The surface covered by this nanobody lay on a fimbrial biogenesis chaperone from Enterobacterales. It consisted mostly of β-strands, bordered by loops and a short stretch of helix, and it offered an exposed aromatic ring among many polar side chains. All structures and outcomes described here were computed, and none was measured in an assay.

Target sequence: MFAPSLSDDLPVNHAKELSWSKNGNQIIVKNPSAFYINFMFIKVNGQSIVMKDKNFVAPFSSASYSLPAGGGGKVEWKIINDMGGQSDLYQSSL

Starting nanobody: QVQLQESGGGLVQPGGSLRLSCIASGRTFGLLAMGWFRQVPGKERTFVSGIHLASGRTYYVNSVKGRFTISRDRAKNTVYLQMNSLKPEDTAVYYCAALEWGEDDTYWGQGTQVTVSS

Modelled complex:
Amino acid sequence: MFAPSLSDDLPVNHAKELSWSKNGNQIIVKNPSAFYINFMFIKVNGQSIVMKDKNFVAPFSSASYSLPAGGGGKVEWKIINDMGGQSDLYQSSL
Amino acid sequence: QVQLQESGGGLVQPGGSLRLSCIASGRTFGLLAMGWFRQVPGKERTFVSGIHLASGRTYYVNSVKGRFTISRDRAKNTVYLQMNSLKPEDTAVYYCAALEWGEDDTYWGQGTQVTVSS
């Protein structure tokens, strides 16, 4: 259902390509794309992650956050799209 | 420890081509992605192109799309950046970069100079 003009690349097109991993008491996100990805929220097992001033991940870069109580299992996120609204909900396993 | 070594830079006329190579060595098993940044004097390094090593998916900044092509040779732990239709604004030091699974840091090479001038 996508028009060819949607082939113009946007941050929202790469939100699902983020890679998530756990390292000790931290969750790490990897952004392999060319865009800054700005998070509306990140949740682990339904609990929001505290991002403070680090609510983004730069192009071809990583960001890390403290895991909430209860540990990891499922990560969910939305990003802020180019129009200032929110994206679809994305999810991955840790 | 992962070490990255670039090669292939040089002097080329506008409209010319160069092919950069980056060989990864050391503990390469955990690499998620490899790519290229570039830096002009007085500016921060900026992303140019990248490739996800498992899937082969490629990424480009808009200013190089259609002119640059990234590729990989998984057997050699090597990525290539084919740079065509080079312009003076492509002049920079090009750095190979790598993202490692589970690590919060980026690995960097030493850089290779690309100069586009008549």

Residues are numbered sequentially along each chain, without an antibody numbering scheme. In the starting model, the target's Phe60 was surrounded by the binder's Ala33 from CDR1, Phe37 and Phe47 from the framework, and Ala97 and Leu99 from CDR3. CDR2 faced the helix bearing the target's Glu17, while the CDR3 backbone formed hydrogen bonds with the target's Asn23 and Lys30. Each mutant was made from, and compared with, the best design so far, called the incumbent.

## Mutant 1: position 57

Arg57Gly was predicted to impair binding severely. In CDR2, the arginine had lain against the target's Glu17 and formed a salt bridge with it, whereas the mutant could not be placed reliably on the target. Glycine removes both the charge and the long side chain, and it loosens the backbone. Any of these effects could have mattered, so the salt bridge alone could not be blamed.

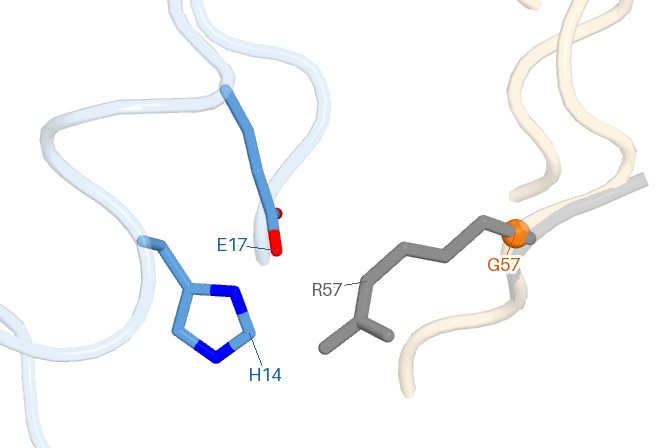
Arg57Gly near the target's His14 and Glu17, laid onto the incumbent's pose, with the old side chain gray, the new one orange and target residues blue. Each close-up shows one of several predicted models, with close polar atoms joined by dashes; some don't hold up in repeat predictions, and the text doesn't count them.

## Mutant 2: position 32

With Leu32Ser, computed binding went down sharply. This CDR1 leucine had rested against the target's Lys30, and without it no dependable binding mode emerged. Lysine has a hydrocarbon stem beneath its charged tip, and serine was probably too short and polar to cover it.

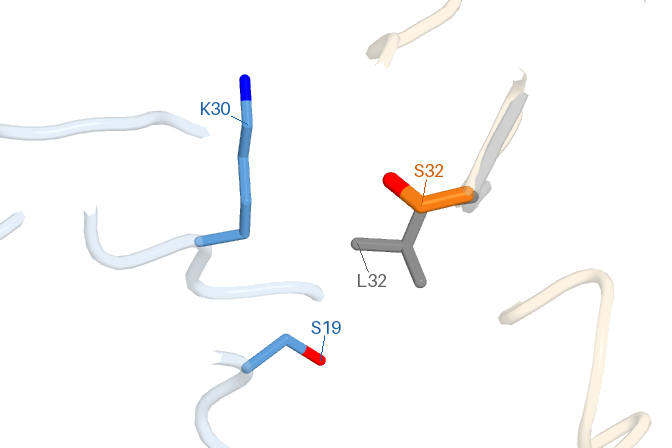
Leu32Ser beside the target's Ser19 and Lys30, laid onto the incumbent's pose.

## Mutant 3: positions 35, 59 and 104

The modelled interface deteriorated greatly with Gly35Trp + Tyr59Trp + Asp104Asn, leaving the binder's position uncertain. Gly35 in CDR1 had grazed the target's Phe60. Tyr59 in CDR2 had contacted the target's His14, Glu17, Pro32 and Ser33, with a hydrogen bond to Glu17, and Asp104 in CDR3 had hydrogen-bonded to the target's Ser64. The tryptophans may have crowded the interface, but their effects could not be separated from the loss of the aspartate's charge.

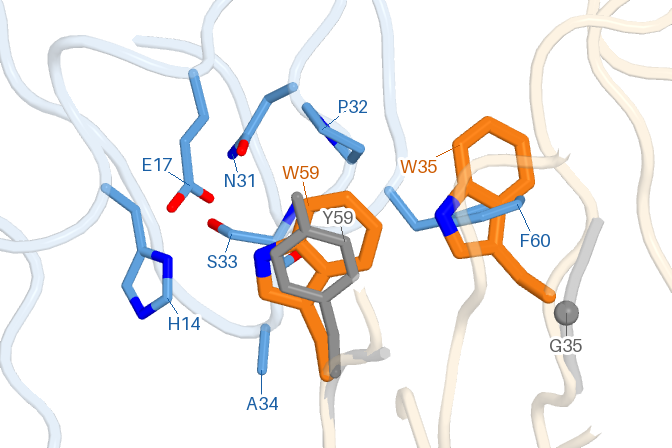
Tyr59Trp and Gly35Trp laid onto the incumbent's pose, with target residues including Glu17, Pro32 and Phe60.

## Mutant 4: positions 50 and 103

Gly50Trp + Glu103Pro was predicted to bind far more weakly, with no settled arrangement on the target. Gly50 in CDR2 had sat at the fringe of the target's Phe60, where an indole ring might not fit. Glu103 in CDR3 had made a backbone hydrogen bond with the target's Lys30, which proline, with its constrained geometry and missing amide hydrogen, could disturb. Either substitution might have been responsible.

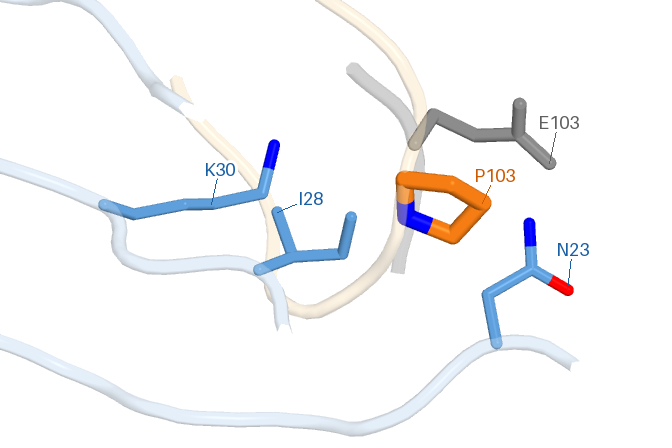
Glu103Pro near the target's Asn23, Ile28 and Lys30.

## Mutant 5: position 98

Ala98Ile brought a steep fall in computed binding. The alanine, near the base of CDR3, had only brushed the target's Phe60, yet the mutant had no trustworthy placement. So slight a contact did not explain the result, although a larger, β-branched side chain may have distorted the loop.

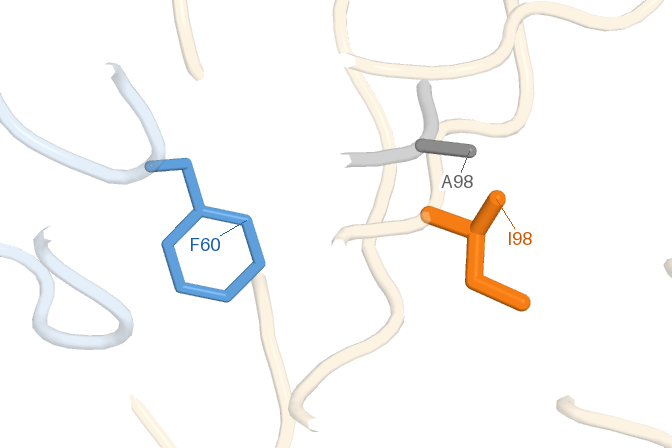
Ala98Ile beside the target's Phe60.

## Mutant 6: positions 101 and 102

With Trp101Glu + Gly102Phe, the modelled interface improved greatly. Previously, Trp101 in CDR3 had lain against the target's Ser21, and Gly102 had made a backbone hydrogen bond with the target's Asn23. Now Phe102 covered Ser21 and kept the bond to Asn23, while Glu101 added a backbone hydrogen bond to Ser21. The binder's Asp104 also gained close contact with the target's Ala63 and Ser64.

In effect, the aromatic ring had moved one position along the loop. This plausibly let CDR3 fit the target's strand better, though neither substitution was tested alone. The pair was carried forward in a new incumbent.

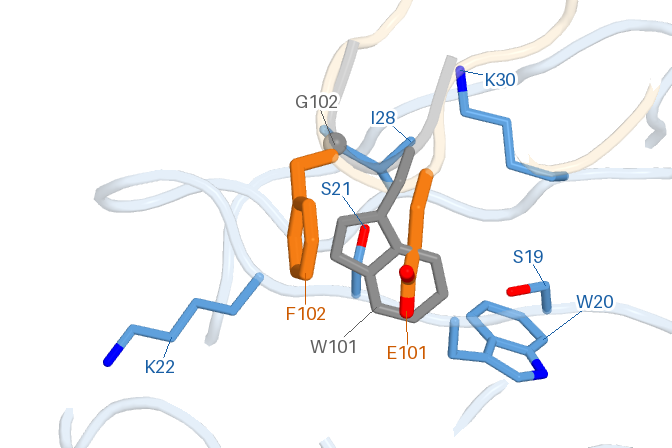
Trp101Glu and Gly102Phe, with target residues including Ser19, Ser21 and Lys22.

## Mutant 7: position 104

Asp104Glu was predicted to improve binding. The aspartate had hydrogen-bonded to the target's Ser62 and Ser64 and touched Ala63 and Ser64. Glutamate kept the bond to Ser64 and engaged Ser62 through a backbone hydrogen bond, although the close packing receded. The contacts did not clearly account for the gain, but the longer arm may have presented the same charge with less strain. This mutant became the incumbent.

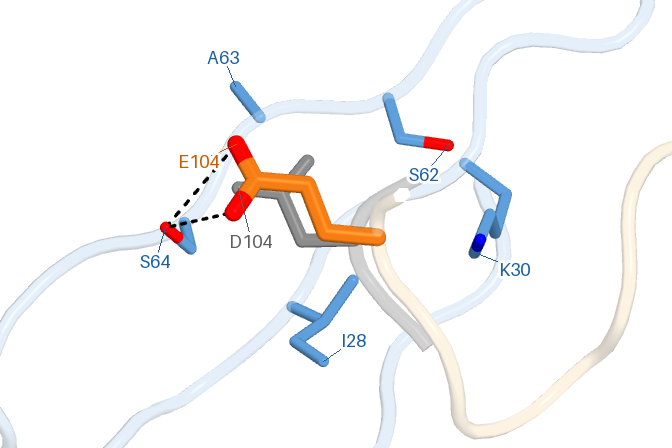
Asp104Glu near the target's Ser62, Ala63 and Ser64.

## Mutant 8: positions 31, 33 and 57

Computed binding went up with Leu31Ile + Ala33Leu + Arg57Lys. In CDR1, position 31 made no persistent target contact before or after, but Leu33 reached the target's Pro32 as well as Phe60, which alanine had already touched. In CDR2, Lys57 only skimmed the target's Glu17, and the salt bridge disappeared. Elsewhere, the binder's Leu32 lost a contact with Ser19, its Ala97 drew back from Phe60, and its Glu104 lost the backbone bond to Ser62.

Fuller hydrophobic coverage by Leu33 was a reasonable explanation, though an unproven one. The salt bridge was evidently dispensable in this setting, which suggested that glycine at 57 had cost something more. All three substitutions passed into the next incumbent.

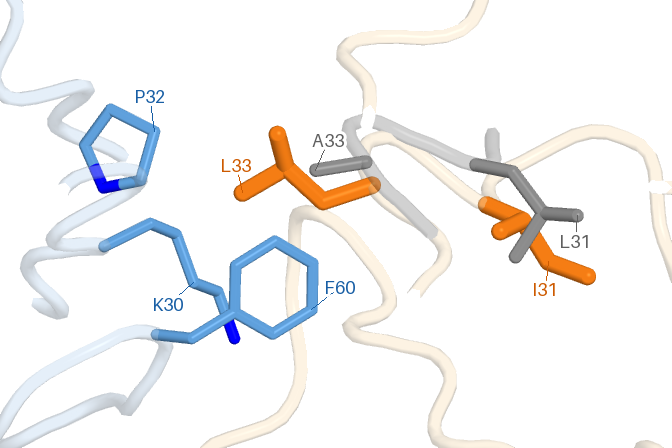
Ala33Leu and Leu31Ile, with the target's Lys30, Pro32 and Phe60.

## Mutant 9: positions 59 and 99

Tyr59Leu + Leu99Ile was predicted to impair binding heavily, and the complex became ill-defined. Tyr59 had hydrogen-bonded to the target's Glu17 while lying against Pro32 and Ser33, and leucine offered neither a hydroxyl nor a ring. Leu99 had fitted against the target's Phe60 and Ser61, where isoleucine's branch nearer the backbone may have been awkward. The loss could not be apportioned between them.

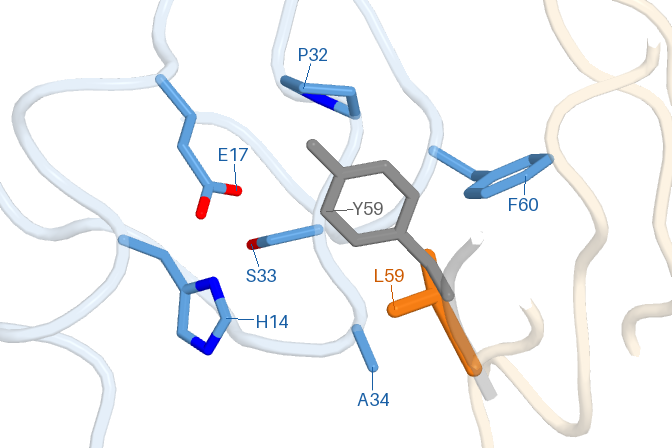
Tyr59Leu, with target residues including Glu17, Pro32 and Ser33.

## Mutant 10: positions 35 and 99

A large drop in computed binding followed Gly35Asn + Leu99Val, for which no convincing complex was found. Asparagine put a polar group where glycine had just reached the target's Phe60, and valine shortened the side chain that had met Phe60 and Ser61. Both could have spoiled the pocket around that ring.

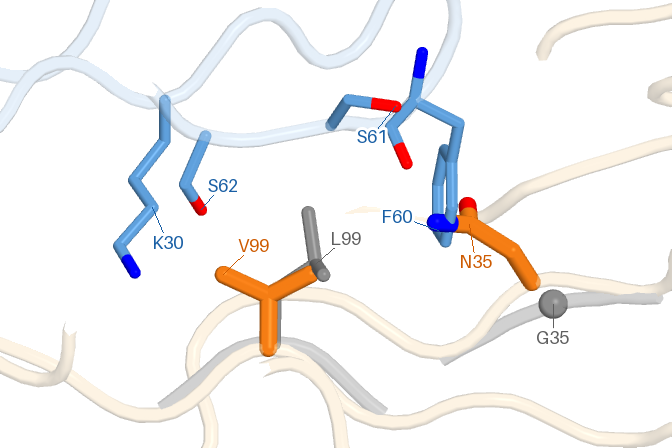
Leu99Val and Gly35Asn near the target's Phe60 and Ser61, laid onto the incumbent's pose.

## Mutant 11: positions 97 and 104

Under Ala97Met + Glu104His, the modelled interface deteriorated badly and its geometry became uncertain. Ala97 had been in marginal contact with the target's Phe60, perhaps without room for methionine. Glu104 had by now settled along the target's Ser62, Ala63 and Ser64, hydrogen-bonding to the last, and histidine changed both its shape and its charge. Neither effect was isolated.

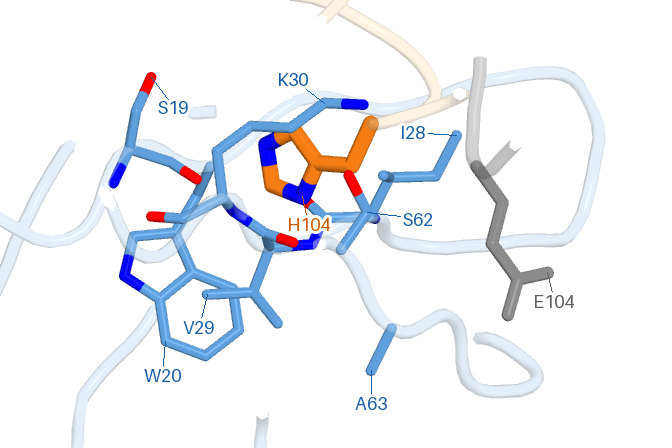
Glu104His laid onto the incumbent's pose, with target residues including Lys30, Ser62 and Ala63.

## Mutant 12: positions 33 and 34

The Leu33Val + Met34Ile mutant was predicted to bind much more weakly and could not be positioned with confidence. Leu33 had spanned the target's Pro32 and Phe60, while Met34 had scarcely met Phe60. Shorter reach seemed an incomplete explanation, since alanine had served at 33 earlier. Adjacent β-branched residues may instead have altered CDR1 or its seating on the nanobody core.

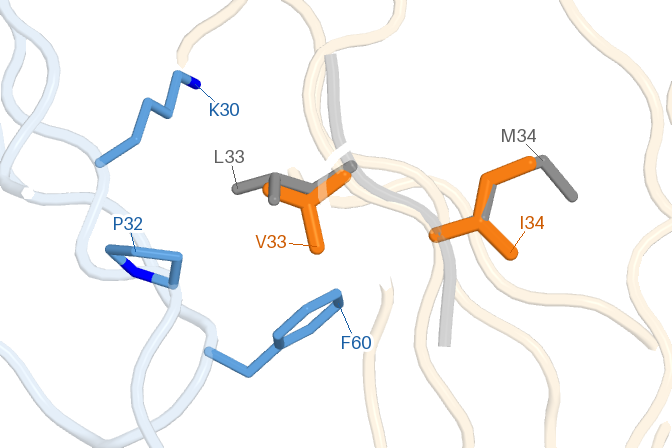
Leu33Val and Met34Ile with the target's Lys30, Pro32 and Phe60, laid onto the incumbent's pose.

## Mutant 13: positions 32, 59 and 101

Leu32Lys + Tyr59Phe + Glu101Leu sent computed binding far down, and no reliable orientation remained. Lys32 put a positive charge where leucine had touched the target's Lys30, inviting repulsion. Phe59 lacked the hydroxyl for bonding to the target's Glu17. Glu101 had bonded to the target's Ser21 through its backbone, so any harm from leucine was less easily explained. The individual contributions were unresolved.

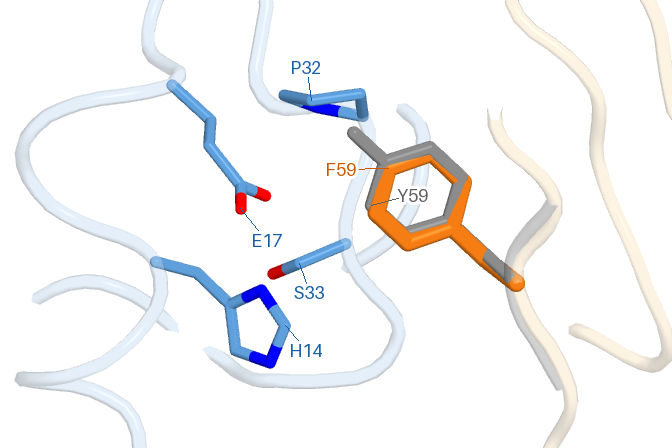
Tyr59Phe near the target's His14, Glu17, Pro32 and Ser33, laid onto the incumbent's pose.

## Mutant 14: position 104

Glu104Leu on its own was predicted to impair binding drastically. Glutamate had lain along the target's Ser62 to Ser64 and hydrogen-bonded to Ser64, whereas the leucine mutant had no well-defined binding mode. Leucine's side chain cannot form hydrogen bonds, and this serine-rich patch apparently preferred a polar partner, probably an acidic one.

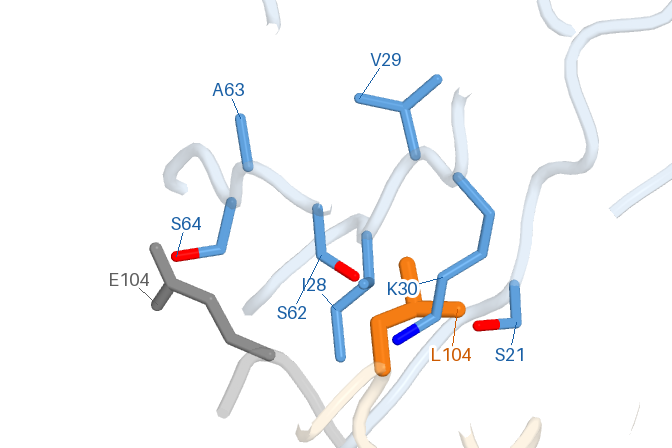
Glu104Leu laid onto the incumbent's pose, with target residues including Lys30, Ser62, Ala63 and Ser64.

## Mutant 15: positions 32, 59 and 102

The modelled interface deteriorated with Leu32Ile + Tyr59Met + Phe102Tyr. Where leucine had rested firmly against the target's Lys30, Ile32 only grazed it and Ser19. Met59 kept contact with the target's Pro32 and reached Phe60, but lost Ser33 and the hydrogen bond to Glu17. Tyr102 preserved phenylalanine's contact with the target's Ser21 and its backbone bond to Asn23. The changed contacts pointed toward positions 32 and 59, without proving either responsible.

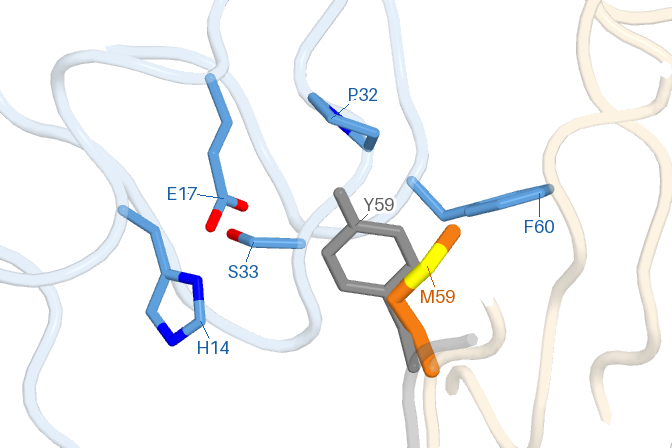
Tyr59Met, with target residues including Glu17, Pro32 and Phe60.

## Mutant 16: position 33

Leu33Asp was predicted to bind far more weakly, with no credible placement on the target. Leucine had covered the target's Pro32 and Phe60. A carboxylate between those nonpolar rings would probably shed water without finding a compensating partner.

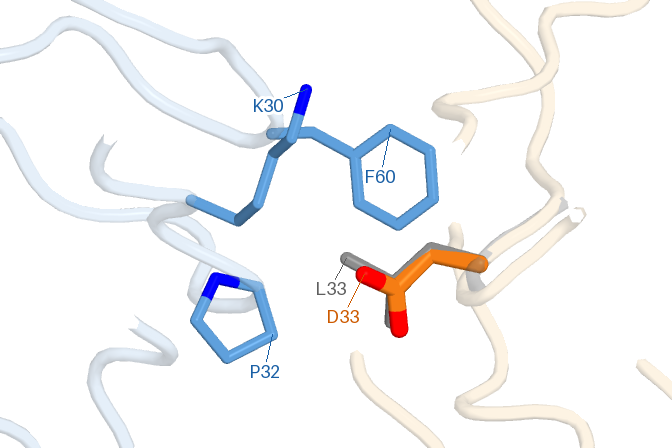
Leu33Asp near the target's Lys30, Pro32 and Phe60, laid onto the incumbent's pose.

## The resulting design

The best design overall was mutant 8, carrying Leu31Ile + Ala33Leu + Arg57Lys + Trp101Glu + Gly102Phe + Asp104Glu. It was predicted to bind far more tightly than the starting nanobody, and its interface was modelled with confidence.

Final nanobody: QVQLQESGGGLVQPGGSLRLSCIASGRTFGILLMGWFRQVPGKERTFVSGIHLASGKTYYVNSVKGRFTISRDRAKNTVYLQMNSLKPEDTAVYYCAALEEFEEDTYWGQGTQVTVSS

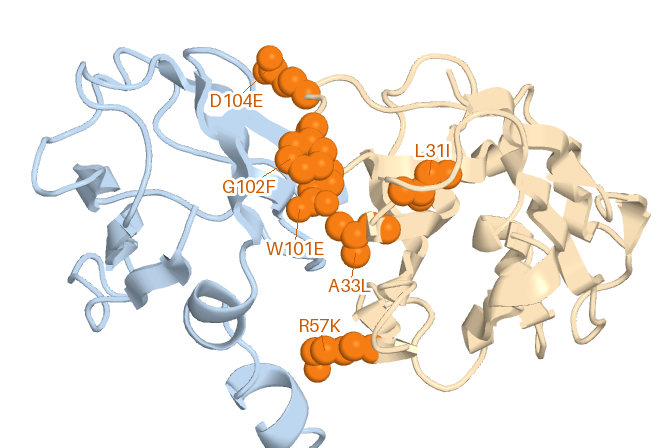
The whole final complex, with the target pale blue, the binder pale orange and the side chains that differ from the start as orange spheres.

## What the target favored

The predictions favored a hydrophobic pocket for the target's Phe60, lined by the binder's Leu33, Phe37, Phe47 and Leu99, with Leu33 also reaching the target's Pro32. Small residues suited its margins: every mutant that enlarged the binder's Gly35, Gly50, Ala97 or Ala98 fared much worse, although only position 98 was tested alone.

Around that pocket, the models preferred leucine at 32 against the target's Lys30, and tyrosine at 59, with its ring by the target's Pro32 and its hydroxyl available to Glu17. The framework's Lys65 formed a salt bridge with the target's Asp9, though its value was untested. In CDR3, the favored arrangement had backbone hydrogen bonds from residues 100 to 103 to the target's Ser21, Asn23 and Lys30, an aromatic ring at 102 over Ser21, and glutamate at 104 beside Ser64.

The clearest substitutions to avoid, each predicted to impair binding by itself, were serine at 32, aspartate at 33, glycine at 57, isoleucine at 98 and leucine at 104. Proline at 103 and β-branched residues at 99 were also suspect, but appeared only alongside other changes.